# Tuning an antibody against a plasmid antidote protein

The target is the plasmid maintenance system antidote protein from Oscillatoriales.

Target sequence: MTQPIVNQHQPNFVSPPGETLLETLQEREILVEELAAKMGISKVAIASLISGNTPITPEISLQLEQFLGIPAHFWKNRERHYREFVARSQSQAIAD

Starting antibody Fv, numbered sequentially along each chain: VH: QVQLVQSGAEVKKPGASVKVSCKASGYTFIDYGMHWVRQAPGQRPEWMGWIYLRDGDTKYSQKFQDRVNLTRDTSASTVFMELINLRFEDTAIYYCIRNFGAVPWGQGTLVTVSS VL: EIVLTQSPLSLPVTLGQPASISCRSSQDLTFLSGQNLLNWFQQRPGQSPRRLIYKGSNLASGVPDRFSGSGSGTDFTLRISRVEAEDIGVYYCMQSYSYPRTFGQGTRLEIK

Co-folded model of the target and the binder:
């Protein structure tokens, strides 16, 4: 039986909610420019949401629900979990 | 299981119209769009347009935008492709497609335009 | 619109030998995270096209691993390591980068 790795990574990994957004768009074959047009923002802004560089705000979560049918609270919860993960990972890296 | 079942073959005269139906099952209809592609004998496939089924918004190839109309009936999980002012070169198999690779295409509808 | 140019257009191959098909795009197909939005399809006689490769190099589910895709940006290659009789058909590249979706001219693979 193998032991967990020393850094205790992976079981607690949280992906950015923008990764789910990109996967959804690609699985449904919706172009980023279509989403951008519907939301009234640039393609660059959508790319920033996808990378996690820009947070999914409550306003953005409502637009995503309107266009994709995925509840706004899903996006808000995923954003919160991601930001908690980022903060935890930064604190752990500093302590090491 | 995802299925796309299209209406049967059509024979039309030049100048007429055709309306092909595509009934979807096995998934949440309004979560996806539907592409339409045709393939004339011996030629490459040609994308005609796409409709988003939640709101009915459409995108068309510039080649077809004046002659094609995509609509849907969400209660019947059905998409329609209408092509007007038919010409001999419109003879082709017409496909509805949810995803180009992840699920099977519709079985195809042969539209033959002849005098 | 994005033009895809395939070569060769006709490819006679001896069974068991490798085959390569090239696709060149008029525009860079690199998308977010370095994804190359280029697909390869196989069309057997009398059938609709079947996807073999997506995002430039990813093997589609159920496709034999003798098929592979490579390349990036504007230049892409489909390779069959050992051609089998069931591989007869026409091969198309297709871009999923923008509307309209466009296909290459097709490469007819035949066993000689």
């Amino acid at each position: 039986m193998t032991q967990p790795i020393v850094n205790q990574h992976q079981p607690n990994f949280v992906s950015p909610p923008g990764e789910t957004l990109l996967e959804t768009l690609q699985e449904r074959e919706i172009l980023v420019e279509e989403l951008a047009a519907k939301m009234g923002i640039s393609k660059v802004a959508i790319a920033s949401l996808i990378s996690g560089n820009t947070p999914i705000t409550p306003e953005i979560s409502l637009q995503l629900e309107q266009f994709l049918g995925i509840p706004a609270h899903f996006w808000k919860n995923r954003e919160r979990h991601y930001r908690e993960f980022v903060a935890r990972s930064q604190s752990q890296a500093i302590a090491d | 299981q995802v299925q796309l079942v299209q209406s049967g073959a059509e024979v039309k005269k030049p100048g007429a119209s055709v309306k092909v139906s595509c009934k979807a099952s096995g998934y949440t209809f309004i979560d996806y769009g539907m592409h339409w592609v045709r393939q004339a004998p011996g030629q490459r496939p040609e994308w005609m347009g796409w409709i988003y089924l939640r709101d009915g918004d459409t995108k068309y190839s510039q080649k077809f935008q004046d002659r094609v109309n995509l609509t849907r009936d969400t209660s019947a999980s059905t998409v329609f492709m209408e092509l007007i002012n038919l010409r001999f070169e419109d003879t082709a198999i017409y496909y509805c497609i949810r995803n180009f690779g992840a699920v099977p295409w519709g079985q195809g509808t042969l539209v033959t335009v002849s005098s | 619109e994005i033009v895809l140019t395939q070569s060769p257009l006709s490819l006679p191959v001896t069974l068991g030998q490798p085959a390569s098909i090239s696709c060149r795009s008029s525009q860079d197909l690199t998308f977010l995270s370095g994804q190359n939005l280029l697909n390869w399809f196989q069309q057997r006689p009398g059938q609709s096209p079947r996807r073999l490769i997506y995002k430039g190099s990813n093997l589609a589910s159920g496709v034999p691993d003798r098929f592979s895709g490579s390349g990036s940006g504007t230049d892409f290659t489909l390779r069959i390591s050992r051609v089998e009789a069931e591989d007869i058909g026409v091969y198309y590249c297709m871009q999923s980068y923008s509307y309209p979706r466009t296909f290459g001219q097709g490469t007819r693979l035949e066993i000689k």

Every structure and outcome here comes from computation, and none has been measured.

## The loops around target Glu29 and Phe67

Q: In round 1, what do heavy-chain G33R in CDR-H1 and light-chain Y99L in CDR-L3 do?

A: The variant is predicted to bind far more weakly. Heavy-chain Gly33 only grazes the target, whereas arginine lies against target Glu29 and pairs with Glu34. However, light-chain Leu99 gives up the tyrosine's packing on target Leu31 and Glu34, and nearby hydrogen bonds to target Glu27 and Arg28 disappear. Either mutation could be responsible.

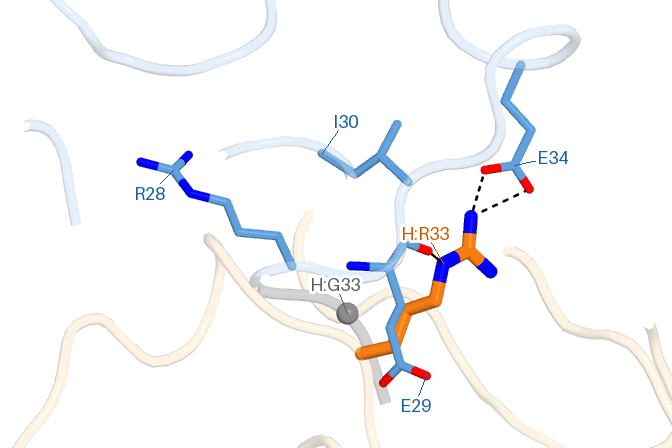
Heavy-chain G33R, with the old residue gray, the new one orange, and target Arg28, Glu29, Ile30 and Glu34 blue. The close-ups each come from a single predicted structure, whose polar contacts are dashed; the description keeps to bonds found in a majority of the models.

Q: How does round 2 fare with heavy-chain Y52N in CDR-H2 and N99D in CDR-H3?

A: The calculation strongly disfavors it. In the parent sequence, heavy-chain Tyr52 rests on target Ile30 and Phe67, and heavy-chain Asn99 hydrogen-bonds to the backbone of target Glu27. The variant cannot be placed reliably, so lost ring packing and repulsion from target Glu29 are only possible causes.

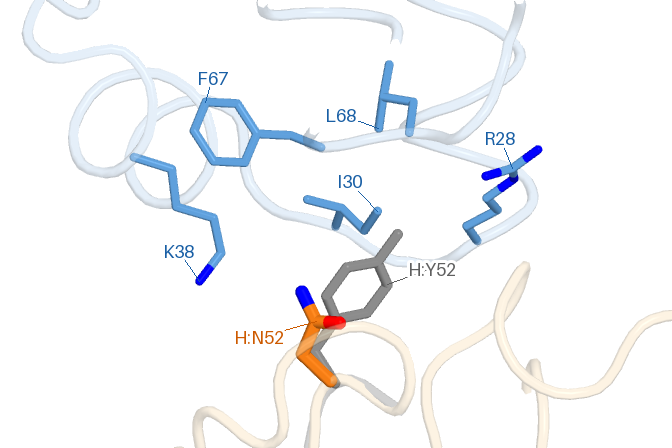
Heavy-chain Y52N near target Ile30, Phe67 and Leu68.

Q: What about heavy-chain F100L alone, in CDR-H3, for round 3?

A: Predicted binding is much worse. Leucine lies against target Glu29, but the hydrogen bonds to that glutamate from this position's backbone and heavy-chain His35 are lost. New salt bridges from light-chain Arg51 and Arg101 do not compensate. The phenyl ring may support the surrounding loops.

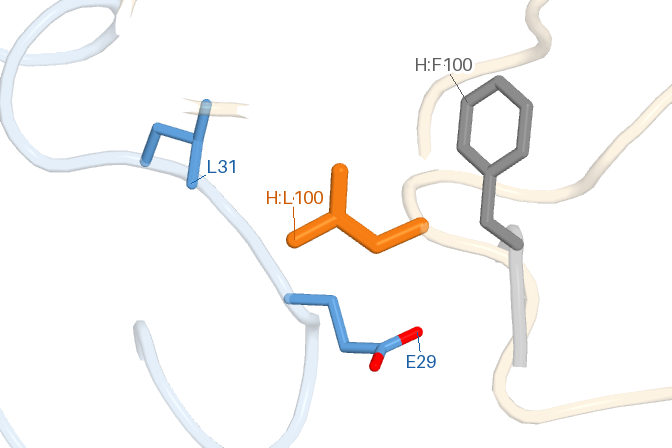
Heavy-chain F100L near target Glu29 and Leu31, with the old binder superimposed on the new pose.

Q: Round 4 combines heavy-chain Y52Q with light-chain F31L in CDR-L1. What follows?

A: This pair is predicted to bind far worse. It removes aromatic rings that cover target Ile30 and Phe67 on the heavy-chain side and target Val32 on the light-chain side. Smaller residues may cover these hydrophobic surfaces poorly, but the modelled complex is too uncertain to confirm that.

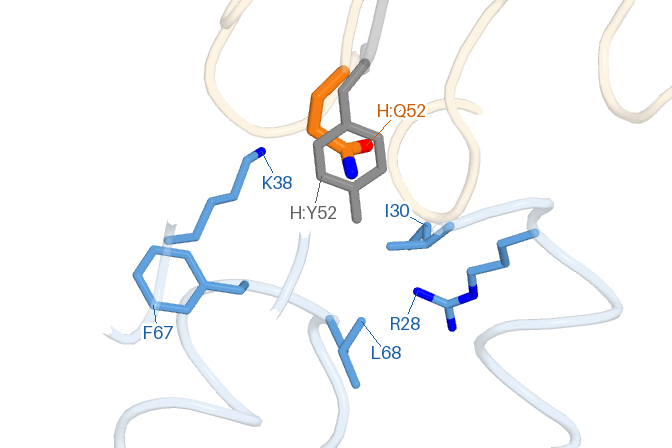
Heavy-chain Y52Q beside target Ile30, Phe67 and Leu68.

## Around target Arg28, Glu34 and Lys38

Q: What happens in round 5, with heavy-chain D31F in CDR-H1 and R54H in CDR-H2?

A: The pair is heavily disfavored by the calculation. Heavy-chain Asp31 forms a salt bridge with target Arg28. Heavy-chain Arg54 sits near that same positive charge, yet hydrogen-bonds to the backbone of target Phe67 and Leu68. Losing these bonds may outweigh any relief from repulsion, though no dependable structure emerges.

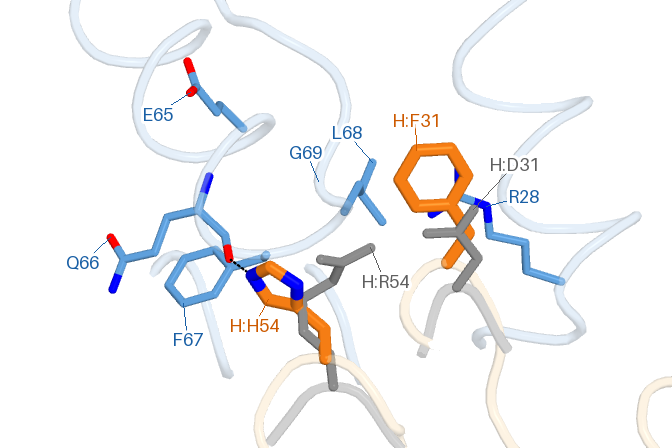
Heavy-chain R54H and D31F with target Arg28, Phe67 and Leu68.

Q: How do heavy-chain D31N and, in CDR-H2, D55S compare with the parent sequence in round 6?

A: They are predicted to bind much more weakly. Heavy-chain Asn31 keeps the packing and backbone hydrogen bond to target Arg28 but loses the salt bridge. Heavy-chain Ser55 lets go of target Lys38, which the aspartate pairs with. This round cannot separate the costs of removing each negative charge.

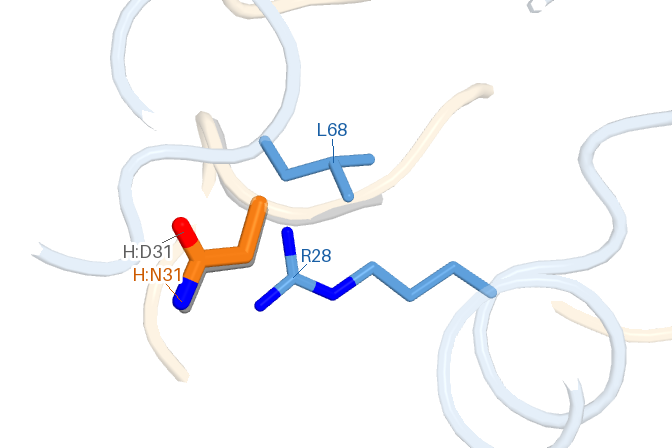
Heavy-chain D31N beside target Arg28 and Leu68.

Q: Round 7 brings heavy-chain Y32D in CDR-H1 and light-chain Y99W. What is the result?

A: Binding is predicted to be far worse. Heavy-chain Tyr32 lies against target Glu27 and Arg28 and hydrogen-bonds to the glutamate, which aspartate could repel. The light-chain tryptophan may also crowd target Leu31 and Glu34. Without a trustworthy placement, both ideas remain guesses.

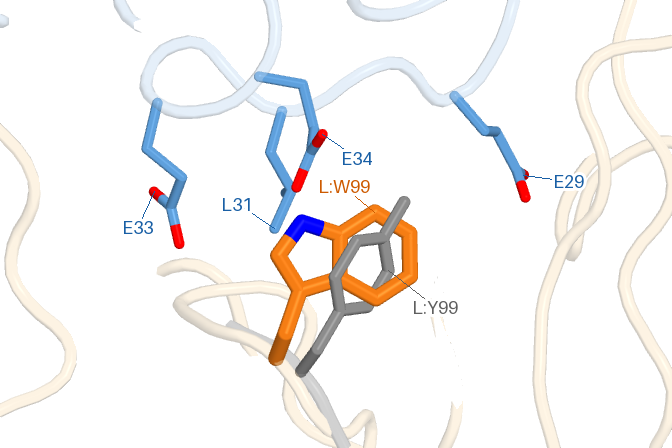
Light-chain Y99W near target Leu31 and Glu34, superimposed on the earlier design's pose.

Q: What comes of heavy-chain D31P and N99S in round 8?

A: The calculation disfavors them by a wide margin and leaves the binding geometry unresolved. Proline cannot form a salt bridge with target Arg28 and restricts the loop's backbone. Serine may be too short to reach the backbone of target Glu27 as asparagine does.

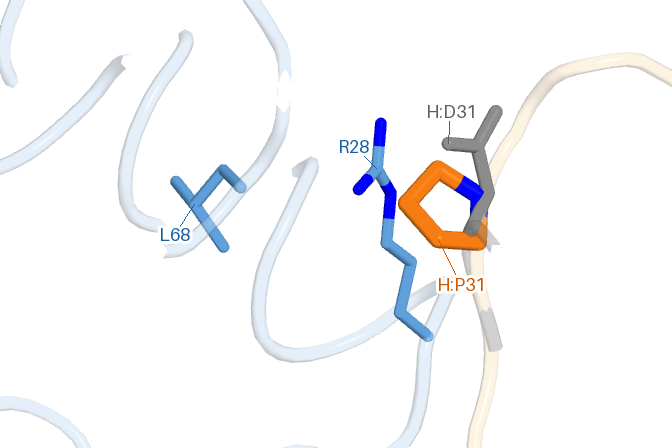
Heavy-chain D31P near target Arg28 and Leu68, superimposed on the earlier design's pose.

Q: Round 9 pairs heavy-chain D31N with light-chain Y99R. How does it fare?

A: It is predicted to bind more tightly, and both mutations enter the parent sequence. Light-chain Arg99 preserves the tyrosine's packing on target Leu31 and Glu34, while adding a salt bridge to Glu34 and a hydrogen bond to the backbone of target Glu29. Target Glu34 stops pairing with heavy-chain Lys59, but also escapes the like charge of heavy-chain Asp57.

Heavy-chain Asn31 again holds target Arg28 without a salt bridge. The arginine plausibly drives the gain, although neither mutation is tested alone. Since D31N is tolerated here, suspicion for round 6 shifts toward D55S.

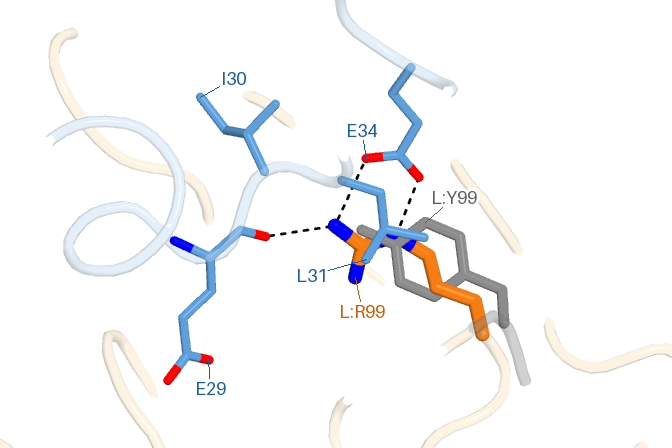
Light-chain Y99R with target Glu29, Ile30, Leu31 and Glu34.

Q: What does heavy-chain D55P do in round 10?

A: Predicted binding becomes much weaker. Proline only brushes target Lys38, so the salt bridge is gone. Neighboring heavy-chain Arg54 now rests on target Leu68 but loses its hydrogen bonds to the target backbone. Together with round 6, this suggests that aspartate both supplies charge and helps position the loop.

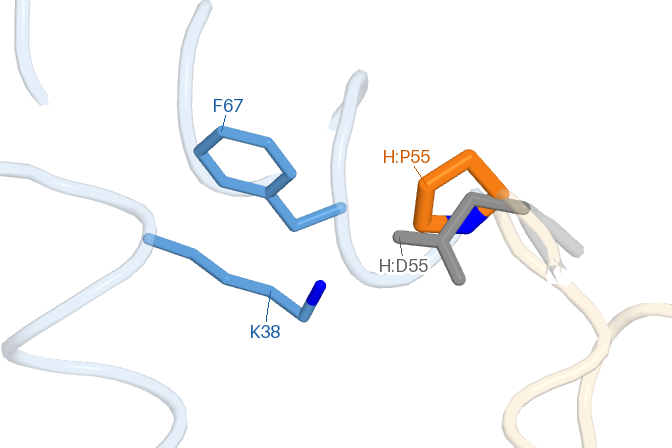
Heavy-chain D55P beside target Lys38 and Phe67.

Q: In round 11, what is the effect of heavy-chain N31D with light-chain A60D in CDR-L2?

A: The variant is predicted to bind far worse. Contacts do not explain this: aspartate at heavy-chain position 31 pairs with target Arg28 in the starting design, and light-chain Ala60 has no lasting contact with the target. The new complex is too uncertain to interpret.

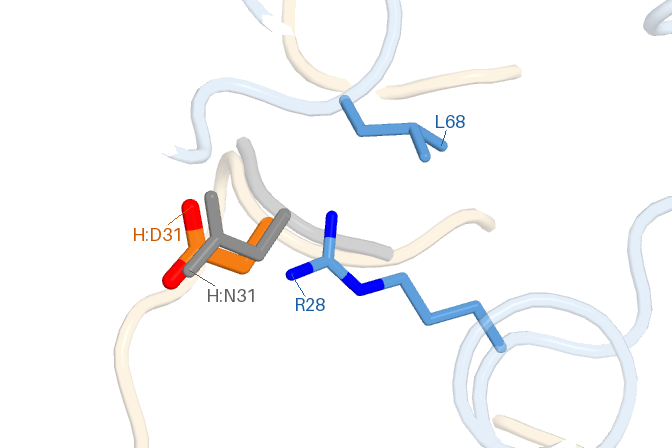
Heavy-chain N31D near target Arg28 and Leu68, superimposed on the earlier design's pose.

## The binder's aromatic side chains

Q: How does heavy-chain W in place of tyrosine, Y32W, perform in round 12?

A: It is predicted to bind about as well, and the parent sequence keeps tyrosine. Tryptophan still lies against target Glu27 and Arg28, although hydrogen bonds to Glu27 from this position and heavy-chain Asn99 vanish. Aromatic packing may matter more here than the hydroxyl.

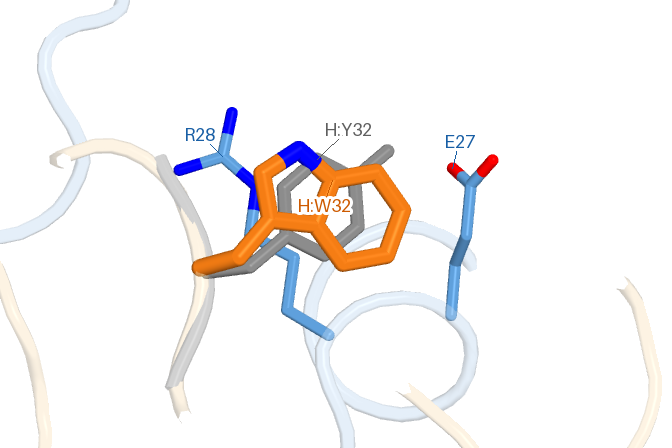
Heavy-chain Y32W beside target Glu27 and Arg28.

Q: And light-chain Y97R, in CDR-L3, for round 13?

A: It is strongly disfavored by the calculation. Tyrosine only skims target Leu31, and arginine only skims target Leu31 and Glu33, without forming a salt bridge. Such faint contacts leave the large drop unexplained.

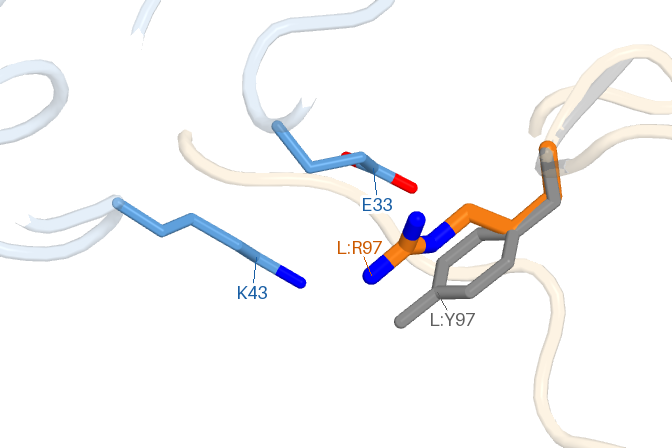
Light-chain Y97R with target Glu33 and Lys43.

Q: Round 14 tries heavy-chain Y52F and F100L. What happens?

A: Much weaker binding is predicted. Heavy-chain Phe52 still touches target Ile30 but loses the tyrosine's packing on target Phe67 and hydrogen bond to its backbone. Heavy-chain Leu100 keeps its backbone bond to target Glu29 this time, so breaking that bond is no general explanation for F100L. Because F100L is costly alone in round 3, the share due to Y52F is unclear.

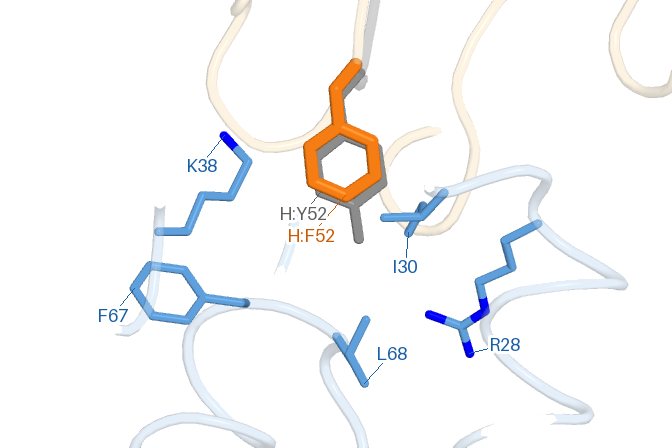
Heavy-chain Y52F near target Ile30, Phe67 and Leu68.

## The light-chain loops CDR-L1 and CDR-L2

Q: What does light-chain S33F, in CDR-L1, do in round 15?

A: The calculation favors it, and it joins the parent sequence. Serine makes no consistent contact, whereas phenylalanine settles against target Leu22 and Ile50. As the only mutation, it earns the credit, probably by covering hydrophobic surface next to the patch that light-chain Leu32 already occupies.

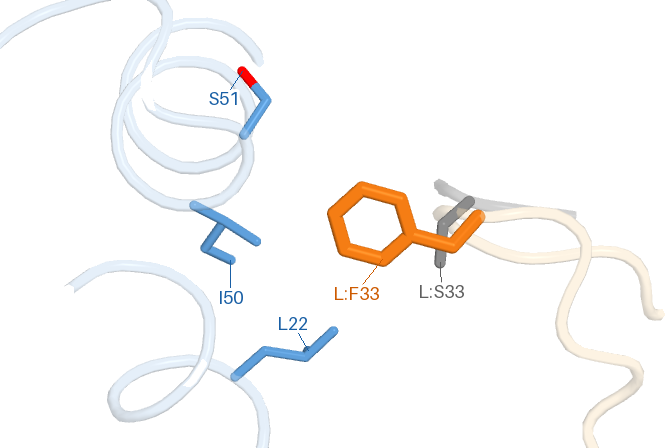
Light-chain S33F with target Leu22, Ile50 and Ser51.

Q: How do heavy-chain N31E and light-chain K55H, in CDR-L2, fare in round 16?

A: The pair is predicted to bind far more weakly. Light-chain Lys55 hydrogen-bonds to target Gln26, which histidine may not reach, and glutamate may fit against target Arg28 less well than asparagine. No reliable structure is available to distinguish these causes.

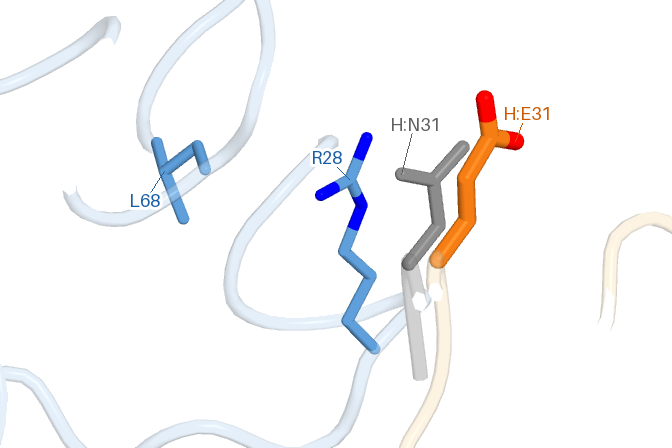
Heavy-chain N31E near target Arg28 and Leu68, superimposed on the earlier design's pose.

## The whole interface

The best design carries heavy-chain D31N with light-chain S33F and Y99R. It is predicted to bind better than the start, and its interface is modelled with confidence.

Final sequence: VH: QVQLVQSGAEVKKPGASVKVSCKASGYTFINYGMHWVRQAPGQRPEWMGWIYLRDGDTKYSQKFQDRVNLTRDTSASTVFMELINLRFEDTAIYYCIRNFGAVPWGQGTLVTVSS VL: EIVLTQSPLSLPVTLGQPASISCRSSQDLTFLFGQNLLNWFQQRPGQSPRRLIYKGSNLASGVPDRFSGSGSGTDFTLRISRVEAEDIGVYYCMQSYSRPRTFGQGTRLEIK

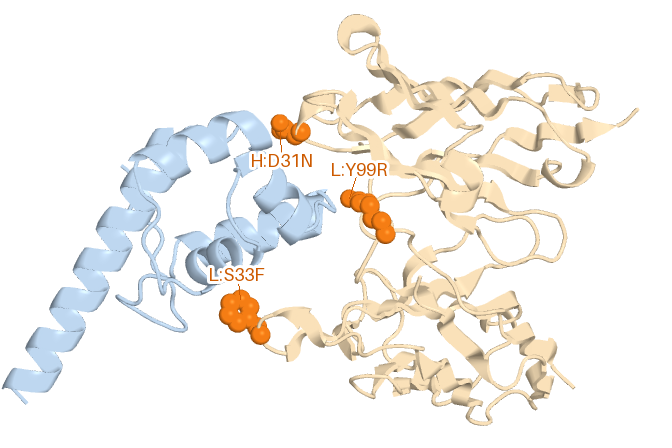
The final complex, with the target pale blue, the binder pale orange, and side chains that differ from the start as orange spheres.

The predictions favor a binder that matches the target's charges while preserving packing. That means arginine at light-chain position 99 facing target Glu34, and aspartate at heavy-chain position 55 facing target Lys38. Heavy-chain Asp57 and Arg98, never varied, pair with target Lys38 and Glu27 respectively. Against target Arg28, neutral asparagine appears sufficient at heavy-chain position 31.

They also favor aromatic residues: phenylalanine at light-chain position 33 over target Leu22 and Ile50, tyrosine or tryptophan at heavy-chain position 32, and phenylalanine at heavy-chain position 100. Keeping heavy-chain Tyr52, Arg54 and Asn99, which hydrogen-bond to the target backbone, looks prudent, although that evidence comes only from paired mutations.

The clearest changes to avoid, each strongly disfavored on its own, are heavy-chain D55P and F100L and light-chain Y97R. As the last of these suggests, a residue with little target contact is not necessarily free to change.